# Refining a nanobody against a bacterial Rieske domain protein

The starting design was a 119-residue nanobody modelled against a bacterial Rieske domain-containing protein.

Target sequence: MTDQIRWVEAATLDELWQGEILDVELEGEPVLLVHLLDGAIRAYQGICPHQEVLLADGKWDEETNVLLCGGHHWEFDLTSGSGINPSGCRLYRYPVRTDGAAVRVGLPQDGERHYNRCPGT

Starting nanobody: EVQLVESGGGVVQPGGSLRLSCAASGSSFRSLNMYWYRQAAGIERELIATITRNGVGYYVDSVKGRFTISRDNSENTMYLQMNSLRAEDTGLYYCAARARRGRDREPYWGQGTLVTVSS

Structure prediction before any mutation:
Amino acid sequence: MTDQIRWVEAATLDELWQGEILDVELEGEPVLLVHLLDGAIRAYQGICPHQEVLLADGKWDEETNVLLCGGHHWEFDLTSGSGINPSGCRLYRYPVRTDGAAVRVGLPQDGERHYNRCPGT
Amino acid sequence: EVQLVESGGGVVQPGGSLRLSCAASGSSFRSLNMYWYRQAAGIERELIATITRNGVGYYVDSVKGRFTISRDNSENTMYLQMNSLRAEDTGLYYCAARARRGRDREPYWGQGTLVTVSS
């Protein structure tokens, strides 16, 4: 496997308005897309590191950029992918670009799956 | 469900001003983020401004400093104040809303109001 990135279309801007999140599956991988109110778009591995549930099913606050996941409401800042509570977690972030109305995500071609992680888990 | 009706479009000279309104009816206006889009001839519809349910406005660079988005929850109305208008601002202006998550992601669009900026 090479370390190249393969770009795939994940969504259109019509599917992901400013202030929204969207769950997509890219080649078997759950991916969380977020279109921040400032116009930035982020892509993260889509599984809550606390419980194996989708981050997209959490409680999203587009004004604070905080996502609460799972039954214990672990908090993540979706601008950076950093855990807020607990503070040691990090969401795996995929590259993103827009081409016209298309939102494209860069998938690593290293033959490995990339996961959201917390210390001690 | 939400129905949206725009008004306030018209013909104006460069440097002029217009105020667009978007009247909402049906479902609760107060719980929705609201959006202004525009569409020039031959171009895809583009977002120009967003206002959150709490009244915080966000703008694309091409309109920043010239346009102001606002809402009045007592009148169920969103506004777009457009100042220092330019020829490139010509187009159909749409208000829009959508549920932010969950089971119903149906978009609500107005019919559009035409803004023409010409000398």

Numbering runs sequentially along each chain rather than following an antibody scheme. Every structure and effect on binding was computed, not measured.

Binder Y35, A96, R98, P107 and W109 surrounded target W17. In CDR3, R98 and R105 formed salt bridges with target E20, while CDR2 lay against target Q18, L37, E62 and E63.

## Candidate 1

The predicted verdict on V to A at position 56 with R to P at position 100 was improved binding. Binder A56 settled against target E63. Position 100 exchanged its salt bridge with target E62 for a backbone hydrogen bond to target I21, perhaps helped by proline's rigidity. This candidate became the current lead.

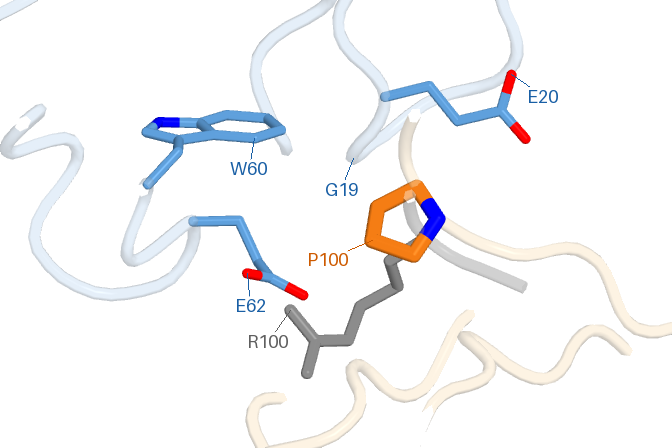
R to P at position 100 near target E20 and E62, with the old side chain gray, the new orange and target residues blue. Throughout, dashed lines are the polar contacts of just the one model drawn; the text follows the consensus of the predictions, so the two can differ.

## Candidate 2

Replacing N with R at position 33 and N with Y at position 54 greatly reduced predicted binding. Binder N33 had hydrogen-bonded to the backbone of target G19. The larger side chains may have crowded the interface, but no reliable pose emerged.

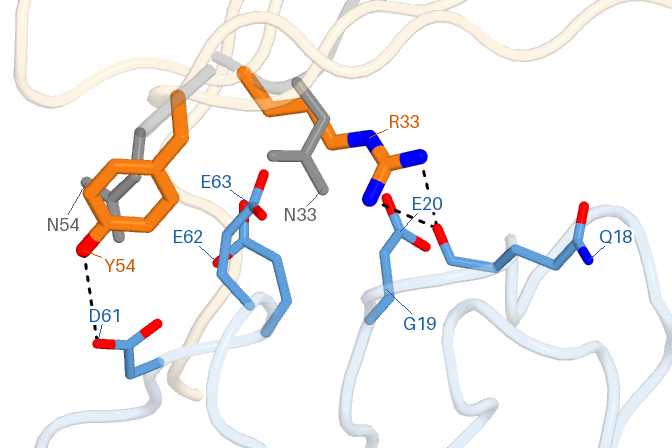
N to R at position 33 and N to Y at position 54, near target G19 and E62.

## Candidate 3

Carrying N to S at position 54 and R to Y at position 101, the binder was essentially unchanged in predicted binding. Its S54 hydrogen-bonded to target E63, while Y101 traded hydrogen bonds to the target backbone for packing against target K59 and W60. Gains and losses apparently balanced.

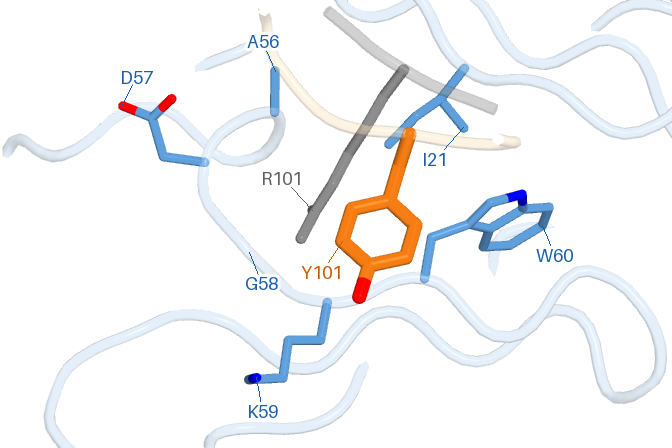
R to Y at position 101, near target I21, K59 and W60.

## Candidate 4

Scoring G to T at position 57, A to R at position 99 and R to S at position 101 predicted better binding. The new side chains made modest contact, but elsewhere binder T50 gained a hydrogen bond to target Q18, and binder R105 to the backbone of target E15. The benefit may therefore have been indirect. All three replacements entered the current lead.

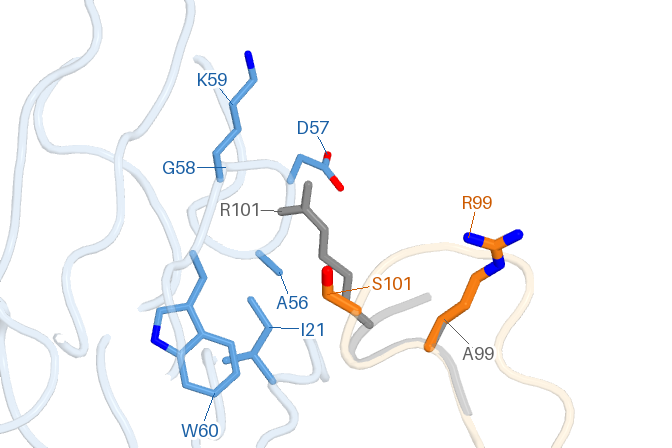
R to S at position 101 and A to R at position 99, with target I21 and G58.

## Candidate 5

For R to S at position 53, A to G at position 56 and P to G at position 100, predicted binding held steady. The salt bridge from binder R53 to target E62 disappeared, while binder G100 kept the backbone bond to target I21, which evidently did not require proline. The current lead stayed.

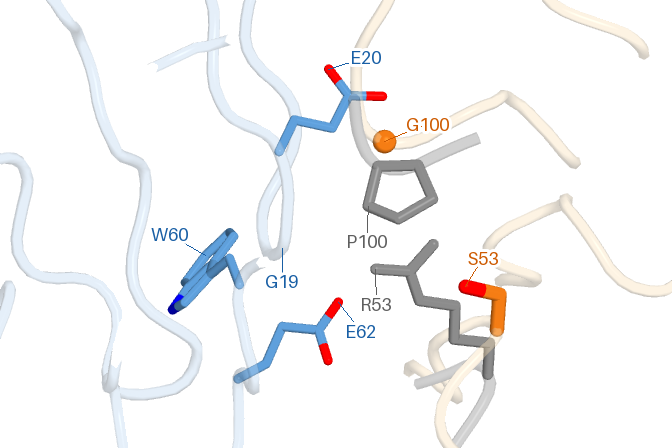
P to G at position 100 and R to S at position 53, near target E20 and E62.

## Candidate 6

Y to L at position 58 with R to K at position 98 sharply reduced predicted binding and left the pose uncertain. Binder R98 had engaged target D14, W17 and E20. Lysine keeps the charge but lacks arginine's flat, hydrogen-bonding guanidinium group, although losing binder Y58 could also have mattered.

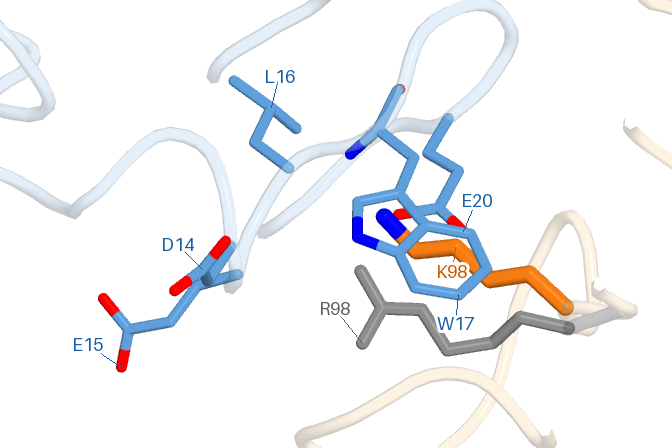
R to K at position 98, overlaid on the earlier pose near target D14, W17 and E20.

## Candidate 7

With A to V at position 56 and P to R at position 100, the binder was severely impaired in predicted binding and could not be placed reliably. Both replacements restored starting residues, possibly sacrificing the backbone bond to target I21.

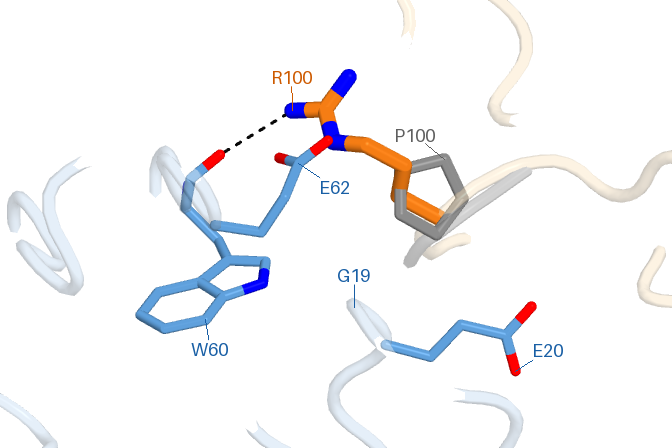
P to R at position 100, near target E20 and E62.

## Candidate 8

Modelling A to N at position 56 with R to V at position 105 suggested much poorer binding. No dependable pose resulted, but valine could not have reproduced the salt bridge from binder R105 to target E20.

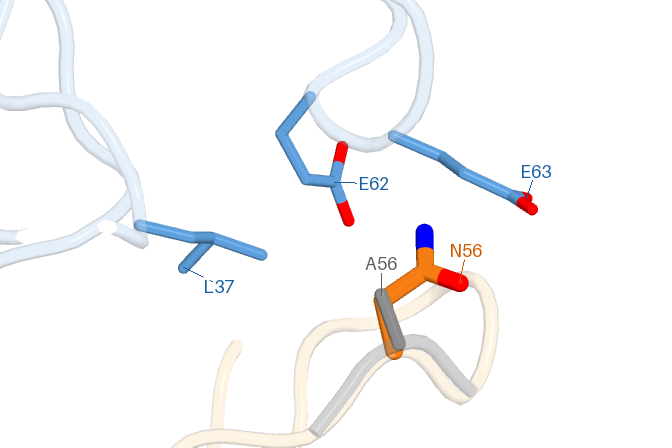
A to N at position 56, near target L37, E62 and E63.

## Candidate 9

The computed verdict on R to S at position 53 with N to S at position 54 was improved binding. Binder S54 hydrogen-bonded to target E62, while position 53 gave up its salt bridge there. Each replacement had appeared in a neutral candidate, so the benefit may have depended on context. Both joined the current lead.

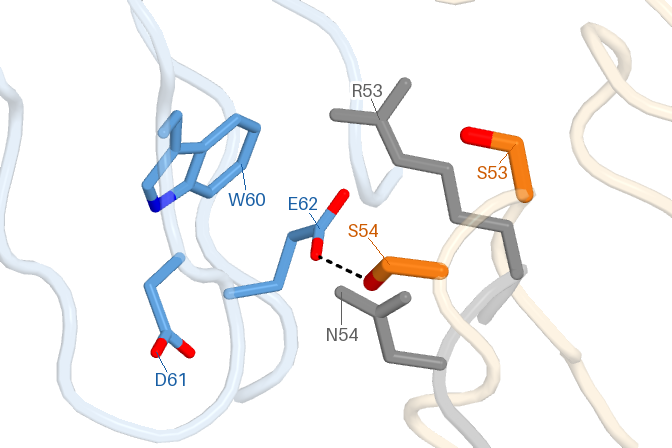
N to S at position 54 and R to S at position 53, near target W60 and E62.

## Candidate 10

S to L at both positions 31 and 53 reduced predicted binding. Binder L31 found no lasting contact and L53 only grazed target E62, so both hydrophobic side chains probably remained exposed.

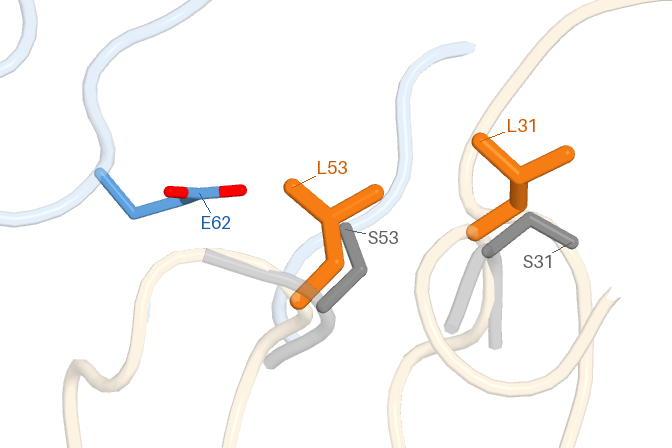
S to L at positions 53 and 31, with target E62.

## Candidate 11

Carrying R to Y at position 98 and P to Y at position 100, the binder was predicted to bind far more weakly. Its placement was unresolved. Both original residues had touched target E20, where bulky, uncharged rings may have fitted poorly.

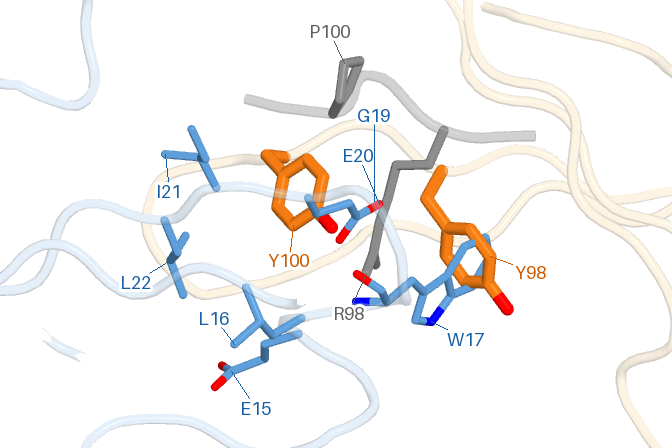
P to Y at position 100 and R to Y at position 98, overlaid on the earlier pose near target W17 and E20.

## Candidate 12

Scoring Y to F at position 58, S to T at position 101 and R to Y at position 105 predicted much poorer binding. Binder F58 still packed and T101 remained peripheral. Binder Y105 rested on target E15 but lost arginine's hydrogen bond there and its salt bridge to target E20, making it the likeliest cause.

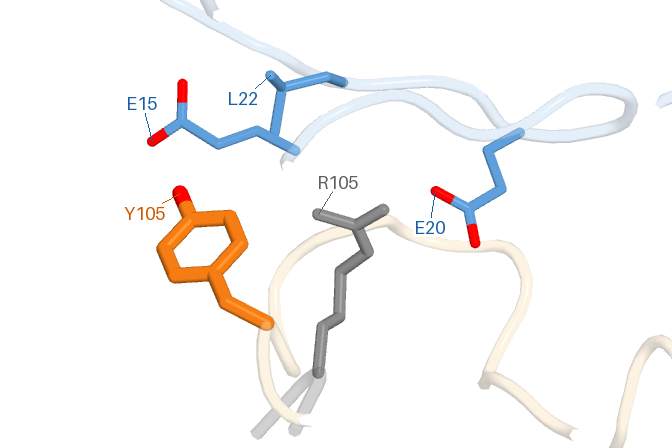
R to Y at position 105, near target E15, E20 and L22.

## Candidate 13

For P to F at position 100, R to K at position 105 and P to M at position 107, predicted binding worsened greatly. The bonds to target E20 and I21 survived, yet binder Y35 and Y58 lost contacts with target Q18, and binder T52 with target L37. Added bulk in CDR3 may have shifted the nanobody.

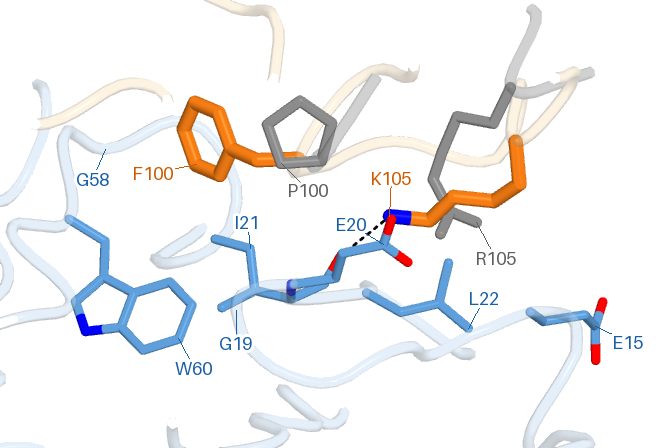
R to K at position 105 and P to F at position 100, near target E20, I21 and W60.

## Candidate 14

Y to V at position 58 with R to Q at position 98 greatly reduced predicted binding, leaving no trustworthy pose. Neutral glutamine could not form a salt bridge with target E20, though its effect was not separated from the loss of binder Y58.

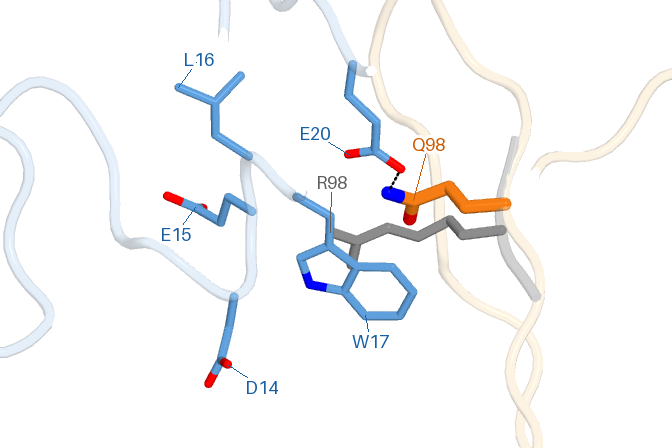
R to Q at position 98, near target D14, W17 and E20.

## Candidate 15

With S to K at position 53, T to A at position 57 and Y to S at position 58, the binder was impaired in predicted binding. Its K53 paired with target E62 and its S58 hydrogen-bonded to target Q18, but these polar contacts apparently did not make up for the lost aromatic packing.

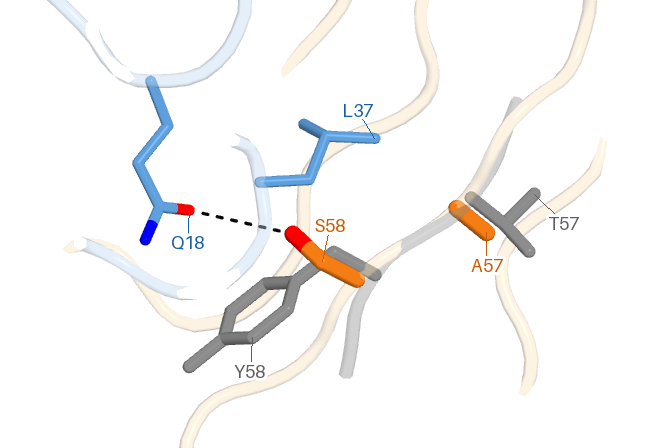
Y to S at position 58 and T to A at position 57, near target Q18 and L37.

## Candidate 16

Modelling S to G at position 101 with R to D at position 105 suggested far poorer binding. No convincing pose formed, plausibly because aspartate was repelled by target E15 and E20.

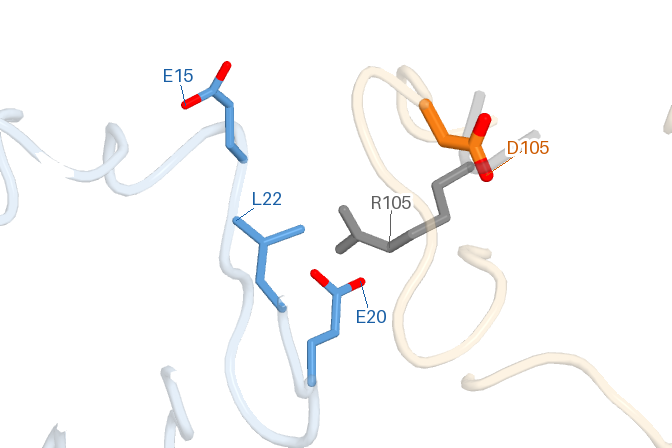
R to D at position 105, overlaid on the earlier pose near target E15 and E20.

## Candidate 17

The predicted verdict on A to V at position 56 with Y to G at position 58 was weaker binding. Binder V56 packed more widely, reaching target L37 and E62, but glycine lost the contact with target Q18, again suggesting a role for the ring.

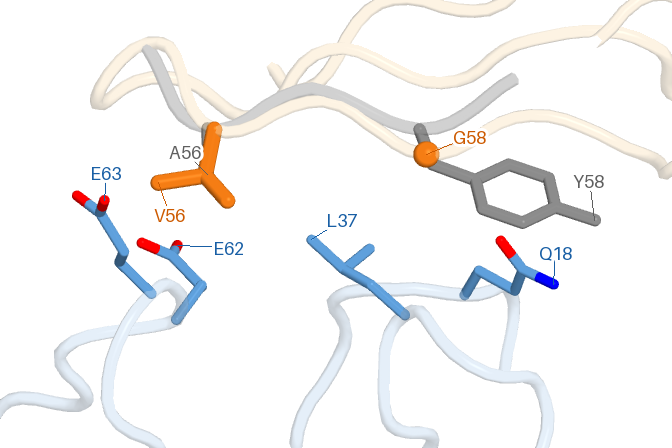
A to V at position 56 and Y to G at position 58, near target Q18, L37 and E63.

## Candidate 18

T to Q at position 50 with S to T at position 101 sharply reduced predicted binding. Binder Q50 reached the backbone of target Q18, while binder T52 lost its packing against target L37. These small changes did not explain so large a drop.

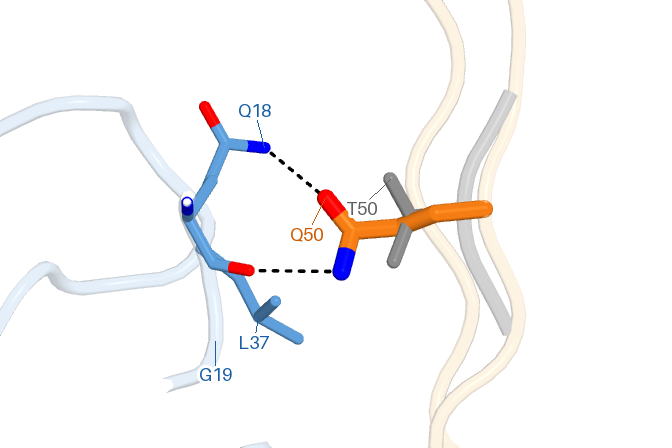
T to Q at position 50, near target Q18, G19 and L37.

## The final design and what the target wants

Candidate 9 was the best overall, carrying S53, S54, A56, T57, R99, P100 and S101. Its predicted binding was far better than that of the starting design, with moderate confidence in the modelled interface.

Final nanobody: EVQLVESGGGVVQPGGSLRLSCAASGSSFRSLNMYWYRQAAGIERELIATITSSGATYYVDSVKGRFTISRDNSENTMYLQMNSLRAEDTGLYYCAARRPSGRDREPYWGQGTLVTVSS

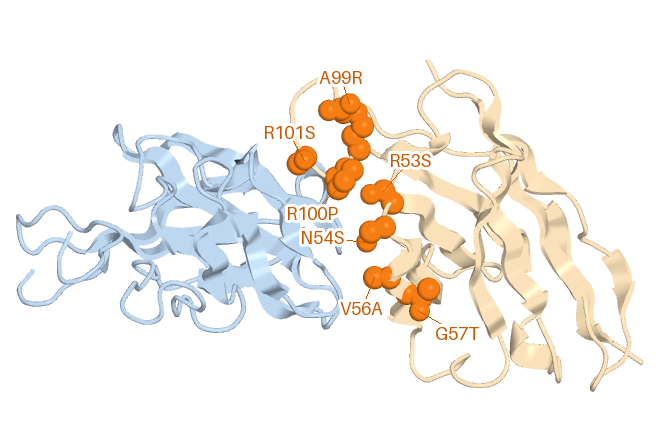
The final complex, with the target pale blue, the binder pale orange and replaced side chains as orange spheres.

The predictions favor a binder that encloses target W17 with Y35, A96, R98, P107 and W109, and meets target E20 with arginines at positions 98 and 105. They also favor a compact residue at binder position 100 whose backbone bonds to target I21. In CDR2, they favor threonine at 50 and an aromatic ring at 58 against target Q18, with small side chains at 53, 54 and 56 near target E62 and E63.

They disfavor removing either CDR3 charge at 98 or 105, adding bulk at 100, or placing hydrophobic groups where nothing buries them. Salt bridges to target E62 appeared dispensable, so positive charge seems useful only at particular sites on this acidic surface. Because replacements always came in groups, each single-position preference remains an inference.